This site on mRNA interferase asks a binder to satisfy two kinds of chemistry at once: a helix and its neighbouring loops present nonpolar side chains right beside lysines and acidic residues. Covering the former sheds water favourably, but burying the latter without partners is costly.

Target sequence: MNVKRGDVFFADLSPVVGSEQGGTRPVLIIQNDIGNRFSPTVIIAAITAQIQKAKLPTHVEINAEKYGFERDSVILLEQVRTIDKSRLTDRITQLDHAVMEKVDGALMISLGLVKF

Starting binder, a helical minibinder of 94 residues: SEEEEEERIEELLERIKSAKDYAEELIEDAREEIEENPELARAFRANARYTLEQGRNLVAQGKEWIGESEEARELGEERLEELEEAVEEFAAEQ

Backbone model:
């Protein structure tokens, strides 16, 4: 399976514990491409179509029409997981550099890599 | 080729503009939160600062490319300078 940073896949996230999100849902690949090539695992961020809540600095909006999504969605960079590549199913799309740069900023905030 | 160079410079300029526009959005998000959630506002502002710095890095990449390629310079120097000025003007307002 050829996985690149910025790809959006469906992933089967079951089984889960407690408040973890389960089931098959879209995820964004945020792992670097060396890791994507040589590791059996990938690092992902969850994507949701629930966009009515208050915005956080770790959220990046995806316009459905521009990026080929069925519905306007939000990437949740506070909801990061490592998963086995076998959980990935269909590749949906790849996000462009402009969106991935927004993702980078949200990750820096989410992971505490910049002071505020 | 000249066509490939033009496409490459257009992409770079668009990424710089996108960084500035997004930083502006993040500052507005911070403004909306400042009275009720000042710590959240600071987080939005921190993302804006990071985003602008990435825009500056892209400007620097463009300047290096223009210094190495006369074709890139002819295609993009004036527009790059305009975007750099816009980025710096916005940064100074923050």
């Amino acid at each position: 399976m050829n996985v690149k940073r910025g790809d959006v896949f469906f992933a089967d996230l079951s089984p889960v514990v407690g408040s973890e999100q389960g089931g098959t849902r879209p995820v964004l690949i945020i792992q670097n491409d060396i890791g994507n090539r040589f590791s059996p695992t990938v690092i992902i961020a969850a994507i949701t179509a629930q966009i009515q809540k208050a915005k956080l600095p770790t959220h990046v909006e995806i316009n459905a029409e521009k990026y080929g999504f069925e519905r306007d969605s939000v990437i949740l960079l506070e909801q990061v997981r490592t998963i086995d590549k076998s959980r990935l199913t269909d590749r949906i799309t790849q996000l462009d550099h402009a969106v991935m740069e927004k993702v980078d900023g949200a990750l820096m905030i989410s992971l505490g890599l910049v002071k505020f | 080729s000249e066509e490939e160079e033009e496409e490459r410079i257009e992409e770079l300029l668009e990424r710089i503009k996108s960084a500035k526009d997004y930083a502006e959005e993040l500052i507005e998000d911070a403004r909306e939160e400042i009275e009720e959630n000042p710590e959240l506002a600071r987080a939005f502002r921190a993302n804006a600062r990071y985003t602008l710095e990435q825009g500056r890095n892209l400007v620097a990449q463009g300047k290096e490319w223009i210094g190495e390629s006369e074709e890139a310079r002819e295609l993009g120097e004036e527009r790059l300078e305009e975007l750099e000025e816009a980025v710096e003007e916005f940064a100074a307002e923050q």

All structures here are modelled, and every outcome is a prediction from scoring them, not a measurement. Each variant is made from the parent sequence, meaning the best design so far, and compared with it. Residues belong to the binder unless identified as the target's.

## Variant 1

Problem. Glu11 hydrogen-bonds to target His97, Tyr22 rests against target Lys102, and Tyr50 covers target Asp104, Gly105 and Met108. Glu39 has no stable contact. How does Glu11→Gln + Tyr22→Glu + Glu39→Val + Tyr50→Leu fare?

Solution. It is far inferior by the score, and no reliable bound arrangement emerges. Losing two aromatic rings may be responsible, but the mutations cannot be separated.

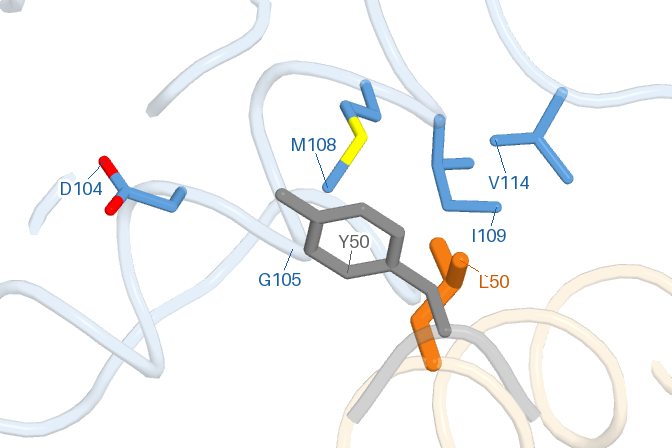
Tyr50→Leu near target Asp104, Gly105 and Met108, with the old side chain gray, the new one orange and target residues blue. Here and below, any dashes link polar atoms that lie close in one sampled model; the text counts only contacts that most of the models share.

## Variant 2

Problem. On the binder's second helix, Phe44 lies against target Lys55, Leu56 and Pro57, and Tyr50 against target Asp104, Gly105 and Met108. What follows from Phe44→Tyr + Tyr50→Arg?

Solution. The variant is inferior by the score. Tyr44 hydrogen-bonds to the backbone of target Lys55, but Arg50 loses target Asp104, and Asn47 loses its hydrogen bond to target Pro57. Flexible arginine may cover the target helix less well than a ring.

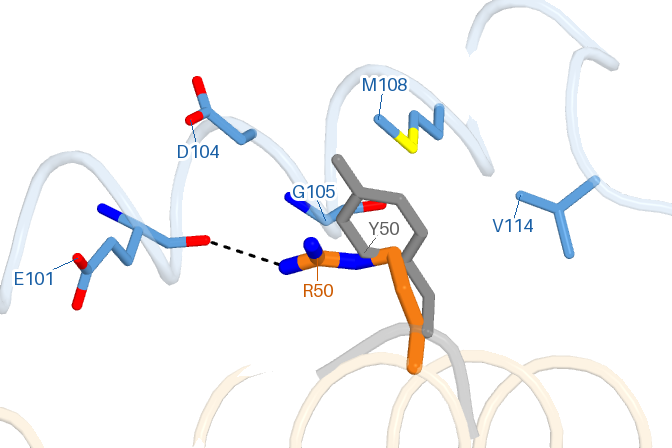
Tyr50→Arg beside target Asp104, Gly105 and Met108.

## Variant 3

Problem. Asn47 hydrogen-bonds to the backbone of target Pro57 and touches target Gly105 and Ile109. Ala23, Trp65 and Glu71 make no lasting contact. What does Ala23→Ser + Asn47→Ala + Trp65→Glu + Glu71→Val do?

Solution. The score is essentially unchanged, so the parent sequence stays. Ala47 keeps only target Ile109, while Ala43 loses target Pro57 and Tyr50 loses target Asp104. The hydrogen bond seems dispensable, perhaps because it barely repays stripping water from the amide.

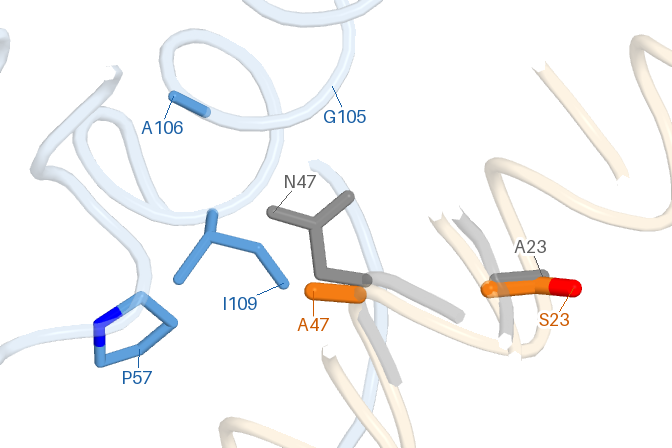
Asn47→Ala and Ala23→Ser, with target Pro57, Gly105 and Ile109.

## Variant 4

Problem. Tyr22, on the first helix, meets target Lys102, and Ala46, on the second, meets target Phe116. How does Tyr22→Val + Ala46→Asn compare?

Solution. By the score it is far inferior, and its placement on the target is uncertain. Valine has less reach than tyrosine, and asparagine puts a polar group beside a phenyl ring; either could hurt.

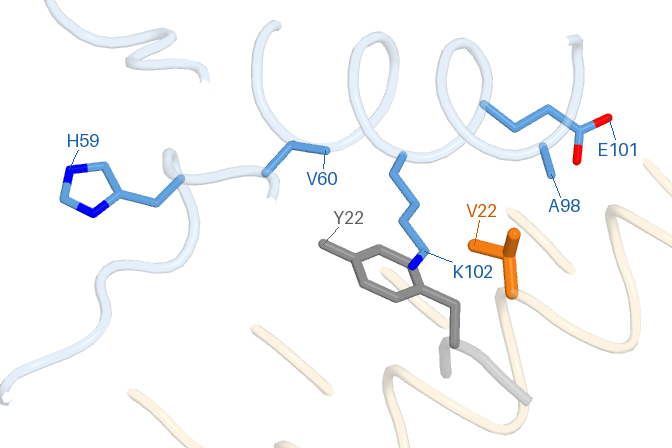
Tyr22→Val near target His59, Val60 and Lys102.

## Variant 5

Problem. Glu11 and Arg15 contact target His97, and Arg15 forms a salt bridge with target Glu101. Arg42 grazes target Phe116, while Phe44 covers the target's Lys55–Pro57 loop. What comes of Glu11→Gln + Arg15→Asn + Arg42→Leu + Phe44→Met?

Solution. The result is far inferior by the score, with no dependable model of the complex. Removing the charge of Arg15 and the ring of Phe44 plausibly weakens two separate anchors.

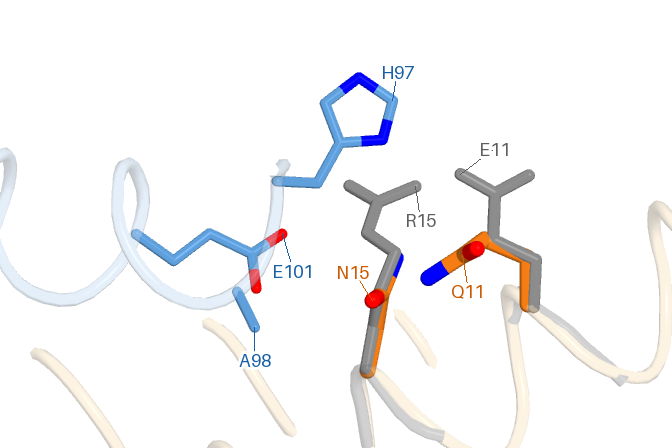
Arg15→Asn and Glu11→Gln, overlaid on the parent's pose near target His97, Ala98 and Glu101.

## Variant 6

Problem. Ser18 brushes target Ala98 and Lys102, and Glu25 pairs with target Lys55 near target Glu61. Arg42 grazes target Phe116, and Phe44 covers target Lys55–Pro57. How does Ser18→Trp + Glu25→Tyr + Arg42→Leu + Phe44→Tyr perform?

Solution. It proves far inferior by the score and cannot be positioned with confidence. Crowding by tryptophan and loss of the salt bridge are both possible causes.

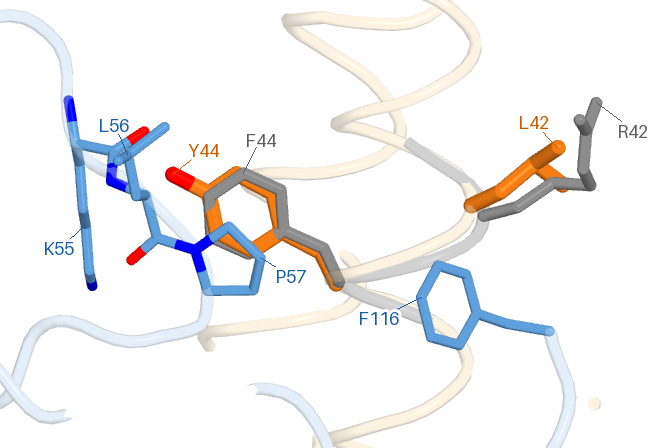
Phe44→Tyr and Arg42→Leu, overlaid on the parent's pose near target Lys55, Pro57 and Phe116.

## Variant 7

Problem. Thr51, on the second helix, has no consistent contact with the target. What is the effect of Thr51→His?

Solution. This variant is superior by the score and becomes the parent sequence. His51 lightly touches target Glu101, Lys102 and Gly105, although Glu11 loses its hydrogen bond to target His97. The polar ring may fill space that threonine cannot reach, while suiting charged neighbours.

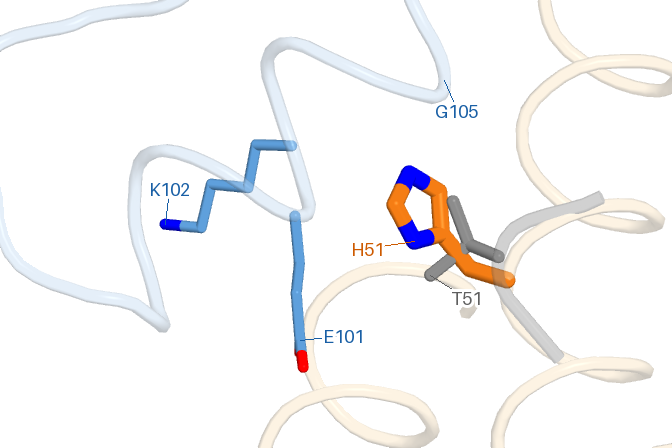
Thr51→His facing target Glu101, Lys102 and Gly105.

## Variant 8

Problem. Asp29, on the first helix, lies against target Lys55 and forms a salt bridge with it. What happens with Asp29→Leu?

Solution. This single mutation is far inferior by the score and leaves no trustworthy pose. Leucine has a similar branched shape but no charge, suggesting that the ion pair helps position the binder.

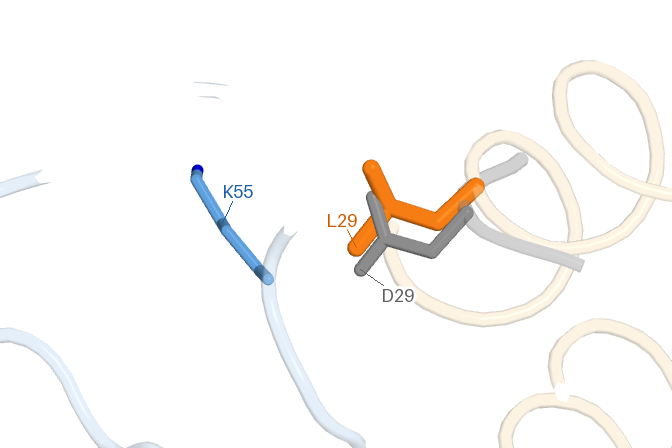
Asp29→Leu beside target Lys55.

## Variant 9

Problem. Asn47 hydrogen-bonds to the backbone of target Pro57 and touches target Ile109. Gln54, two turns along, has no regular partner. Where does Asn47→Ala + Gln54→Leu stand?

Solution. It is superior by the score, and both mutations are carried forward. Ala47 keeps target Ile109 and Leu54 settles against target Glu101, while Ala43 loses target Pro57. Leucine may help by covering glutamate's methylene groups. Ala47 appeared in the neutral variant 3, which fits that reading, but neither mutation is tested alone.

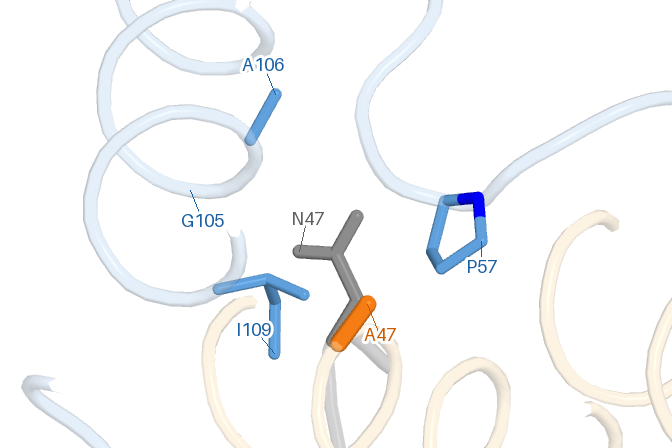
Asn47→Ala near target Pro57, Gly105 and Ile109.

## Variant 10

Problem. Neither Glu53 nor Glu68, both on the second helix, holds a target contact. What does Glu53→Asn + Glu68→Arg bring?

Solution. The variant is about level with the parent sequence and is not kept. Neither new residue engages the target, so charge at these positions probably matters little.

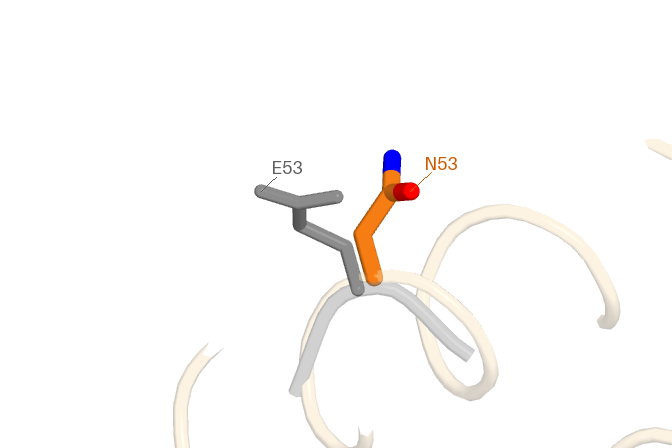
Glu53→Asn, with no target residue close enough to draw.

## Variant 11

Problem. Ser18 just reaches target Ala98, and Tyr22 leans on target Lys102. How does Ser18→Ile + Tyr22→Gln turn out?

Solution. The pair is far inferior by the score. Both new residues contact those same partners, but Tyr50, His51 and Leu54 lose their packing against target Asp104, Lys102 and Glu101, respectively. Changes on the first helix appear to unseat the second.

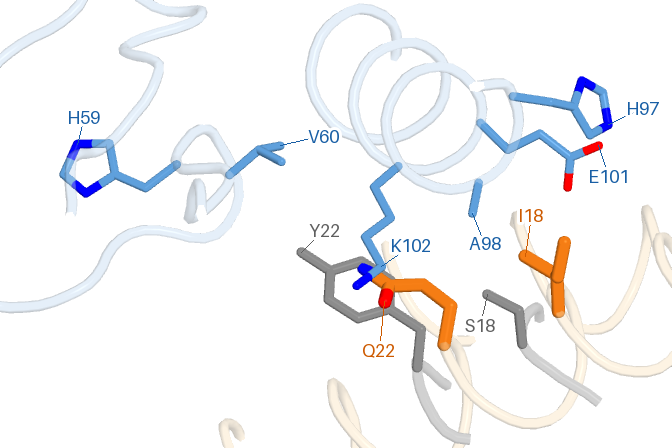
Tyr22→Gln and Ser18→Ile near target Ala98, Glu101 and Lys102.

## Variant 12

Problem. Arg49 hydrogen-bonds to the backbone of target Lys115, and Tyr50 spans target Asp104, Gly105 and Met108. What results from Arg49→Leu + Tyr50→Trp?

Solution. The score hardly moves, and the parent sequence stands. Trp50 keeps tyrosine's partners, whereas Leu49 has none. Either both mutations are tolerated, or a gain from the larger ring offsets the lost hydrogen bond.

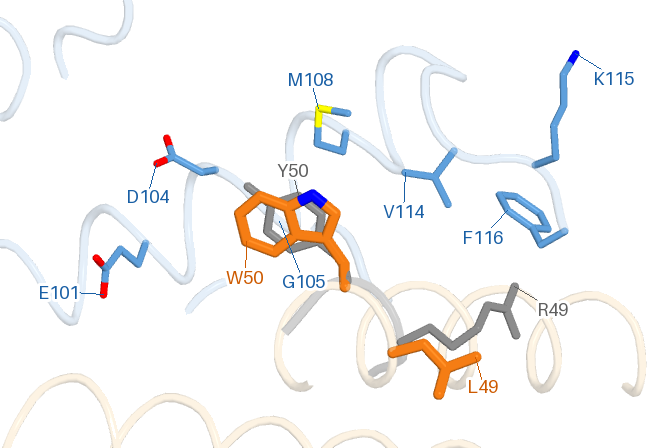
Tyr50→Trp and Arg49→Leu, with target Gly105, Met108 and Lys115.

## Variant 13

Problem. Ala43 touches target Phe116, and its neighbour Phe44 covers target Lys55, Leu56 and Pro57. How does Ala43→Tyr + Phe44→Ile compare?

Solution. By the score, this variant is far inferior. Tyr43 meets target Pro57 and Ile109 instead, Ile44 retains only target Pro57, and Leu40 loses that proline. Moving the bulk from position 44 to 43 probably spoils the fit around the loop.

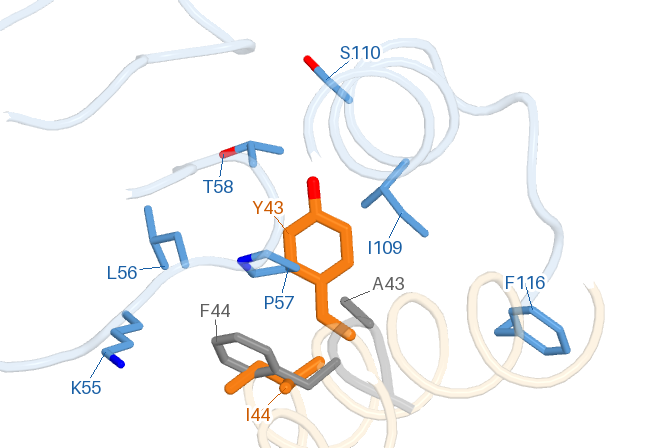
Ala43→Tyr and Phe44→Ile among target Lys55, Leu56, Pro57, Ile109 and Phe116.

## Variant 14

Problem. His51 now rests against target Lys102, and Leu54 against target Glu101. What is the outcome of His51→Asp + Leu54→Lys?

Solution. It is far inferior by the score. Lys54 keeps target Glu101 and gains a salt bridge to target Asp104, but Tyr50 loses that aspartate and Asp51 only skims target Glu101. One new ion pair may not repay the lost packing and the cost of partly burying charges.

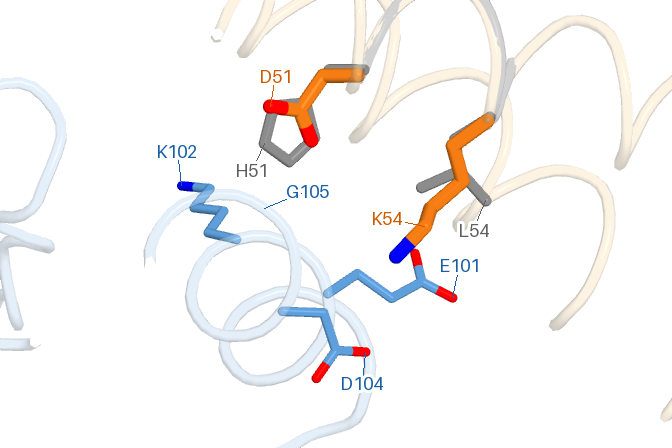
Leu54→Lys and His51→Asp facing target Glu101, Lys102 and Asp104.

## Variant 15

Problem. The ring-bearing Tyr22 lies against target Lys102. What does Tyr22→Val do alone?

Solution. The mutation is far inferior by the score. Val22 still touches target Lys102, yet His51 loses that lysine and Leu54 loses target Glu101. As in variant 11, replacing tyrosine disturbs other contacts, suggesting that its ring sets how the binder sits.

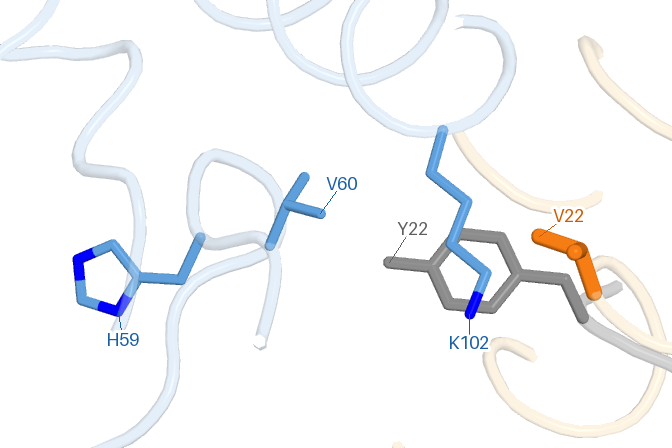
Tyr22→Val beside target His59, Val60 and Lys102.

## Variant 16

Problem. Ala43 contacts target Phe116, and His51 contacts target Lys102. How does Ala43→Phe + His51→Leu fare?

Solution. It comes out far inferior by the score. Phe43 keeps target Phe116 and Arg42 joins it there, but Leu51 leaves target Lys102 and only brushes target Glu101 and Gly105. The cost could lie in losing histidine or, as in variant 13, in enlarging position 43.

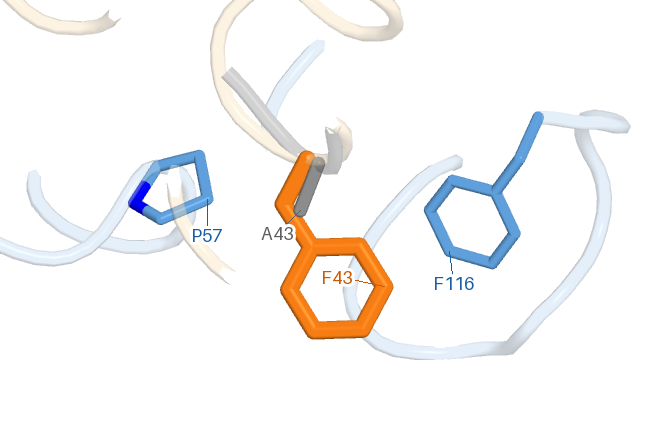
Ala43→Phe near target Pro57 and Phe116.

## Variant 17

Problem. Glu10, on the first helix, and Asn57, on the second, lack persistent target contacts. What follows from Glu10→Leu + Asn57→Arg?

Solution. Variant and parent sequence are roughly tied, and the parent is retained. The new side chains also stay clear of the target, which likely explains the tie.

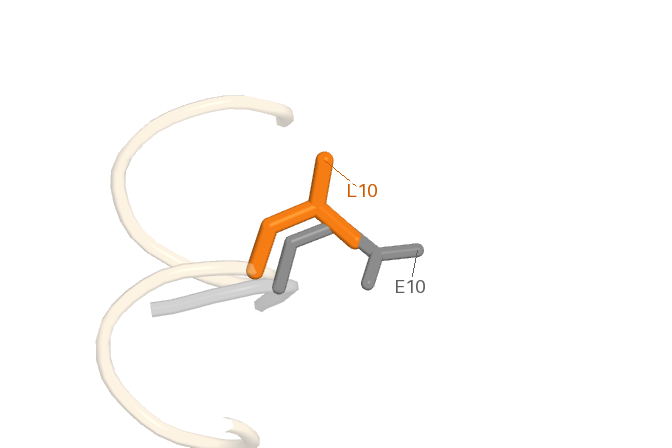
Glu10→Leu, with no target residue near enough to show.

## Variant 18

Problem. Tyr50 covers target Asp104, Gly105 and Met108, while Glu11, Glu14 and Glu53 currently have no stable target partners. How does Glu11→Asp + Glu14→Val + Tyr50→Trp + Glu53→Asn perform?

Solution. The variant is superior by the score, and all four mutations enter the parent sequence. Asp11 restores a hydrogen bond to target His97, Trp50 keeps tyrosine's contacts, and Val14 and Asn53 make none. The restored bond, the broader ring or reduced negative charge could each contribute, though Trp50 and Asn53 have both appeared in neutral variants.

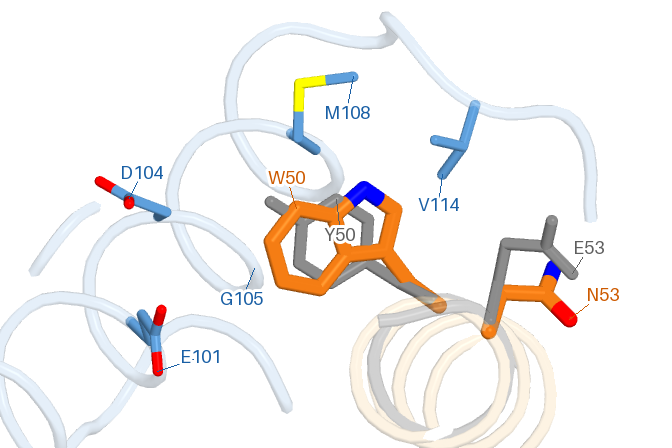
Tyr50→Trp and Glu53→Asn, with target Asp104, Gly105 and Met108.

## Variant 19

Problem. Arg15 lies along target His97 and Ala98 and pairs with target Glu101, which Leu58 grazes. Glu25 pairs with target Lys55 near target Glu61, and His51 meets target Lys102. What comes of Arg15→His + Glu25→Lys + His51→Asn + Leu58→Tyr?

Solution. It is far inferior by the score. Tyr58 hydrogen-bonds to target Glu101, but His15 keeps only target His97 and Ala98, Lys25 merely skims target Ala54 and Glu61, and Asn51 disengages. Asp29 and Leu40 also lose packing against target Lys55 and Leu56, respectively. The broken salt bridges and lost packing probably outweigh the new bond.

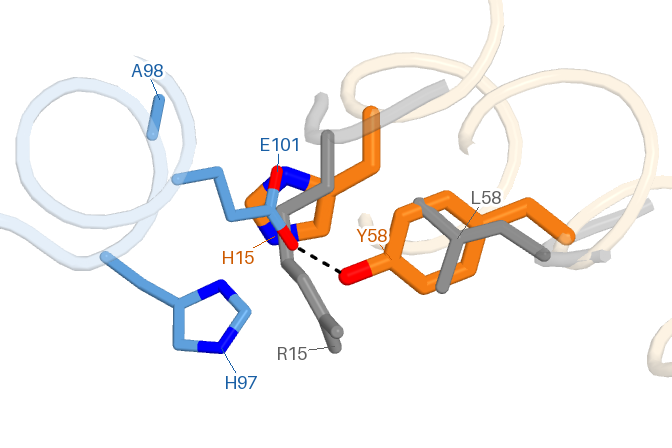
Arg15→His and Leu58→Tyr near target His97, Ala98 and Glu101.

## The resulting design

Variant 18 is the best overall, far superior to the start by the score and with a confidently predicted interface. It carries Glu11→Asp + Glu14→Val + Asn47→Ala + Tyr50→Trp + Thr51→His + Glu53→Asn + Gln54→Leu.

Final sequence: SEEEEEERIEDLLVRIKSAKDYAEELIEDAREEIEENPELARAFRAAARWHLNLGRNLVAQGKEWIGESEEARELGEERLEELEEAVEEFAAEQ

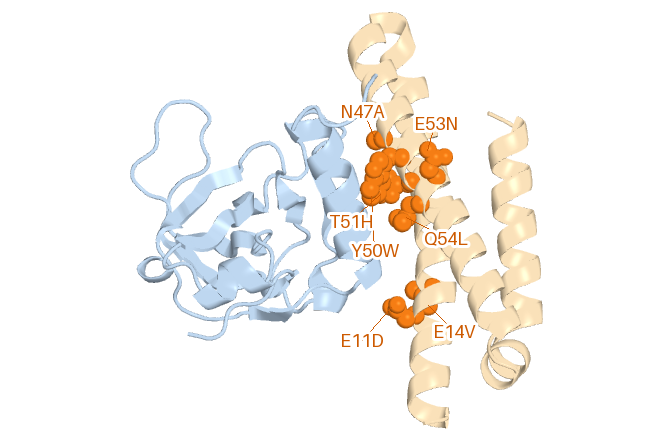
The final complex, with the target pale blue, the binder pale orange and side chains that differ from the start as orange spheres.

The predictions favor aromatic packing bordered by complementary charges. Rings suit position 22 against target Lys102, position 44 against target Lys55–Pro57, and position 50 over target Gly105 and Met108. His51 and Leu54 extend this surface across target Lys102 and Glu101, while Leu40 and small alanines at 43, 46 and 47 meet the target's nonpolar side chains. At the borders, Glu25 and Asp29 pair with target Lys55, Arg15 with target Glu101, and Asp11 with target His97.

Single mutations support Tyr22, Asp29 and His51; the other preferences are inferred from contacts and combined changes. The predictions argue against replacing Tyr22, removing the charges that form salt bridges, enlarging position 43, or placing charged side chains at 50, 51 and 54, even where doing so creates a new contact.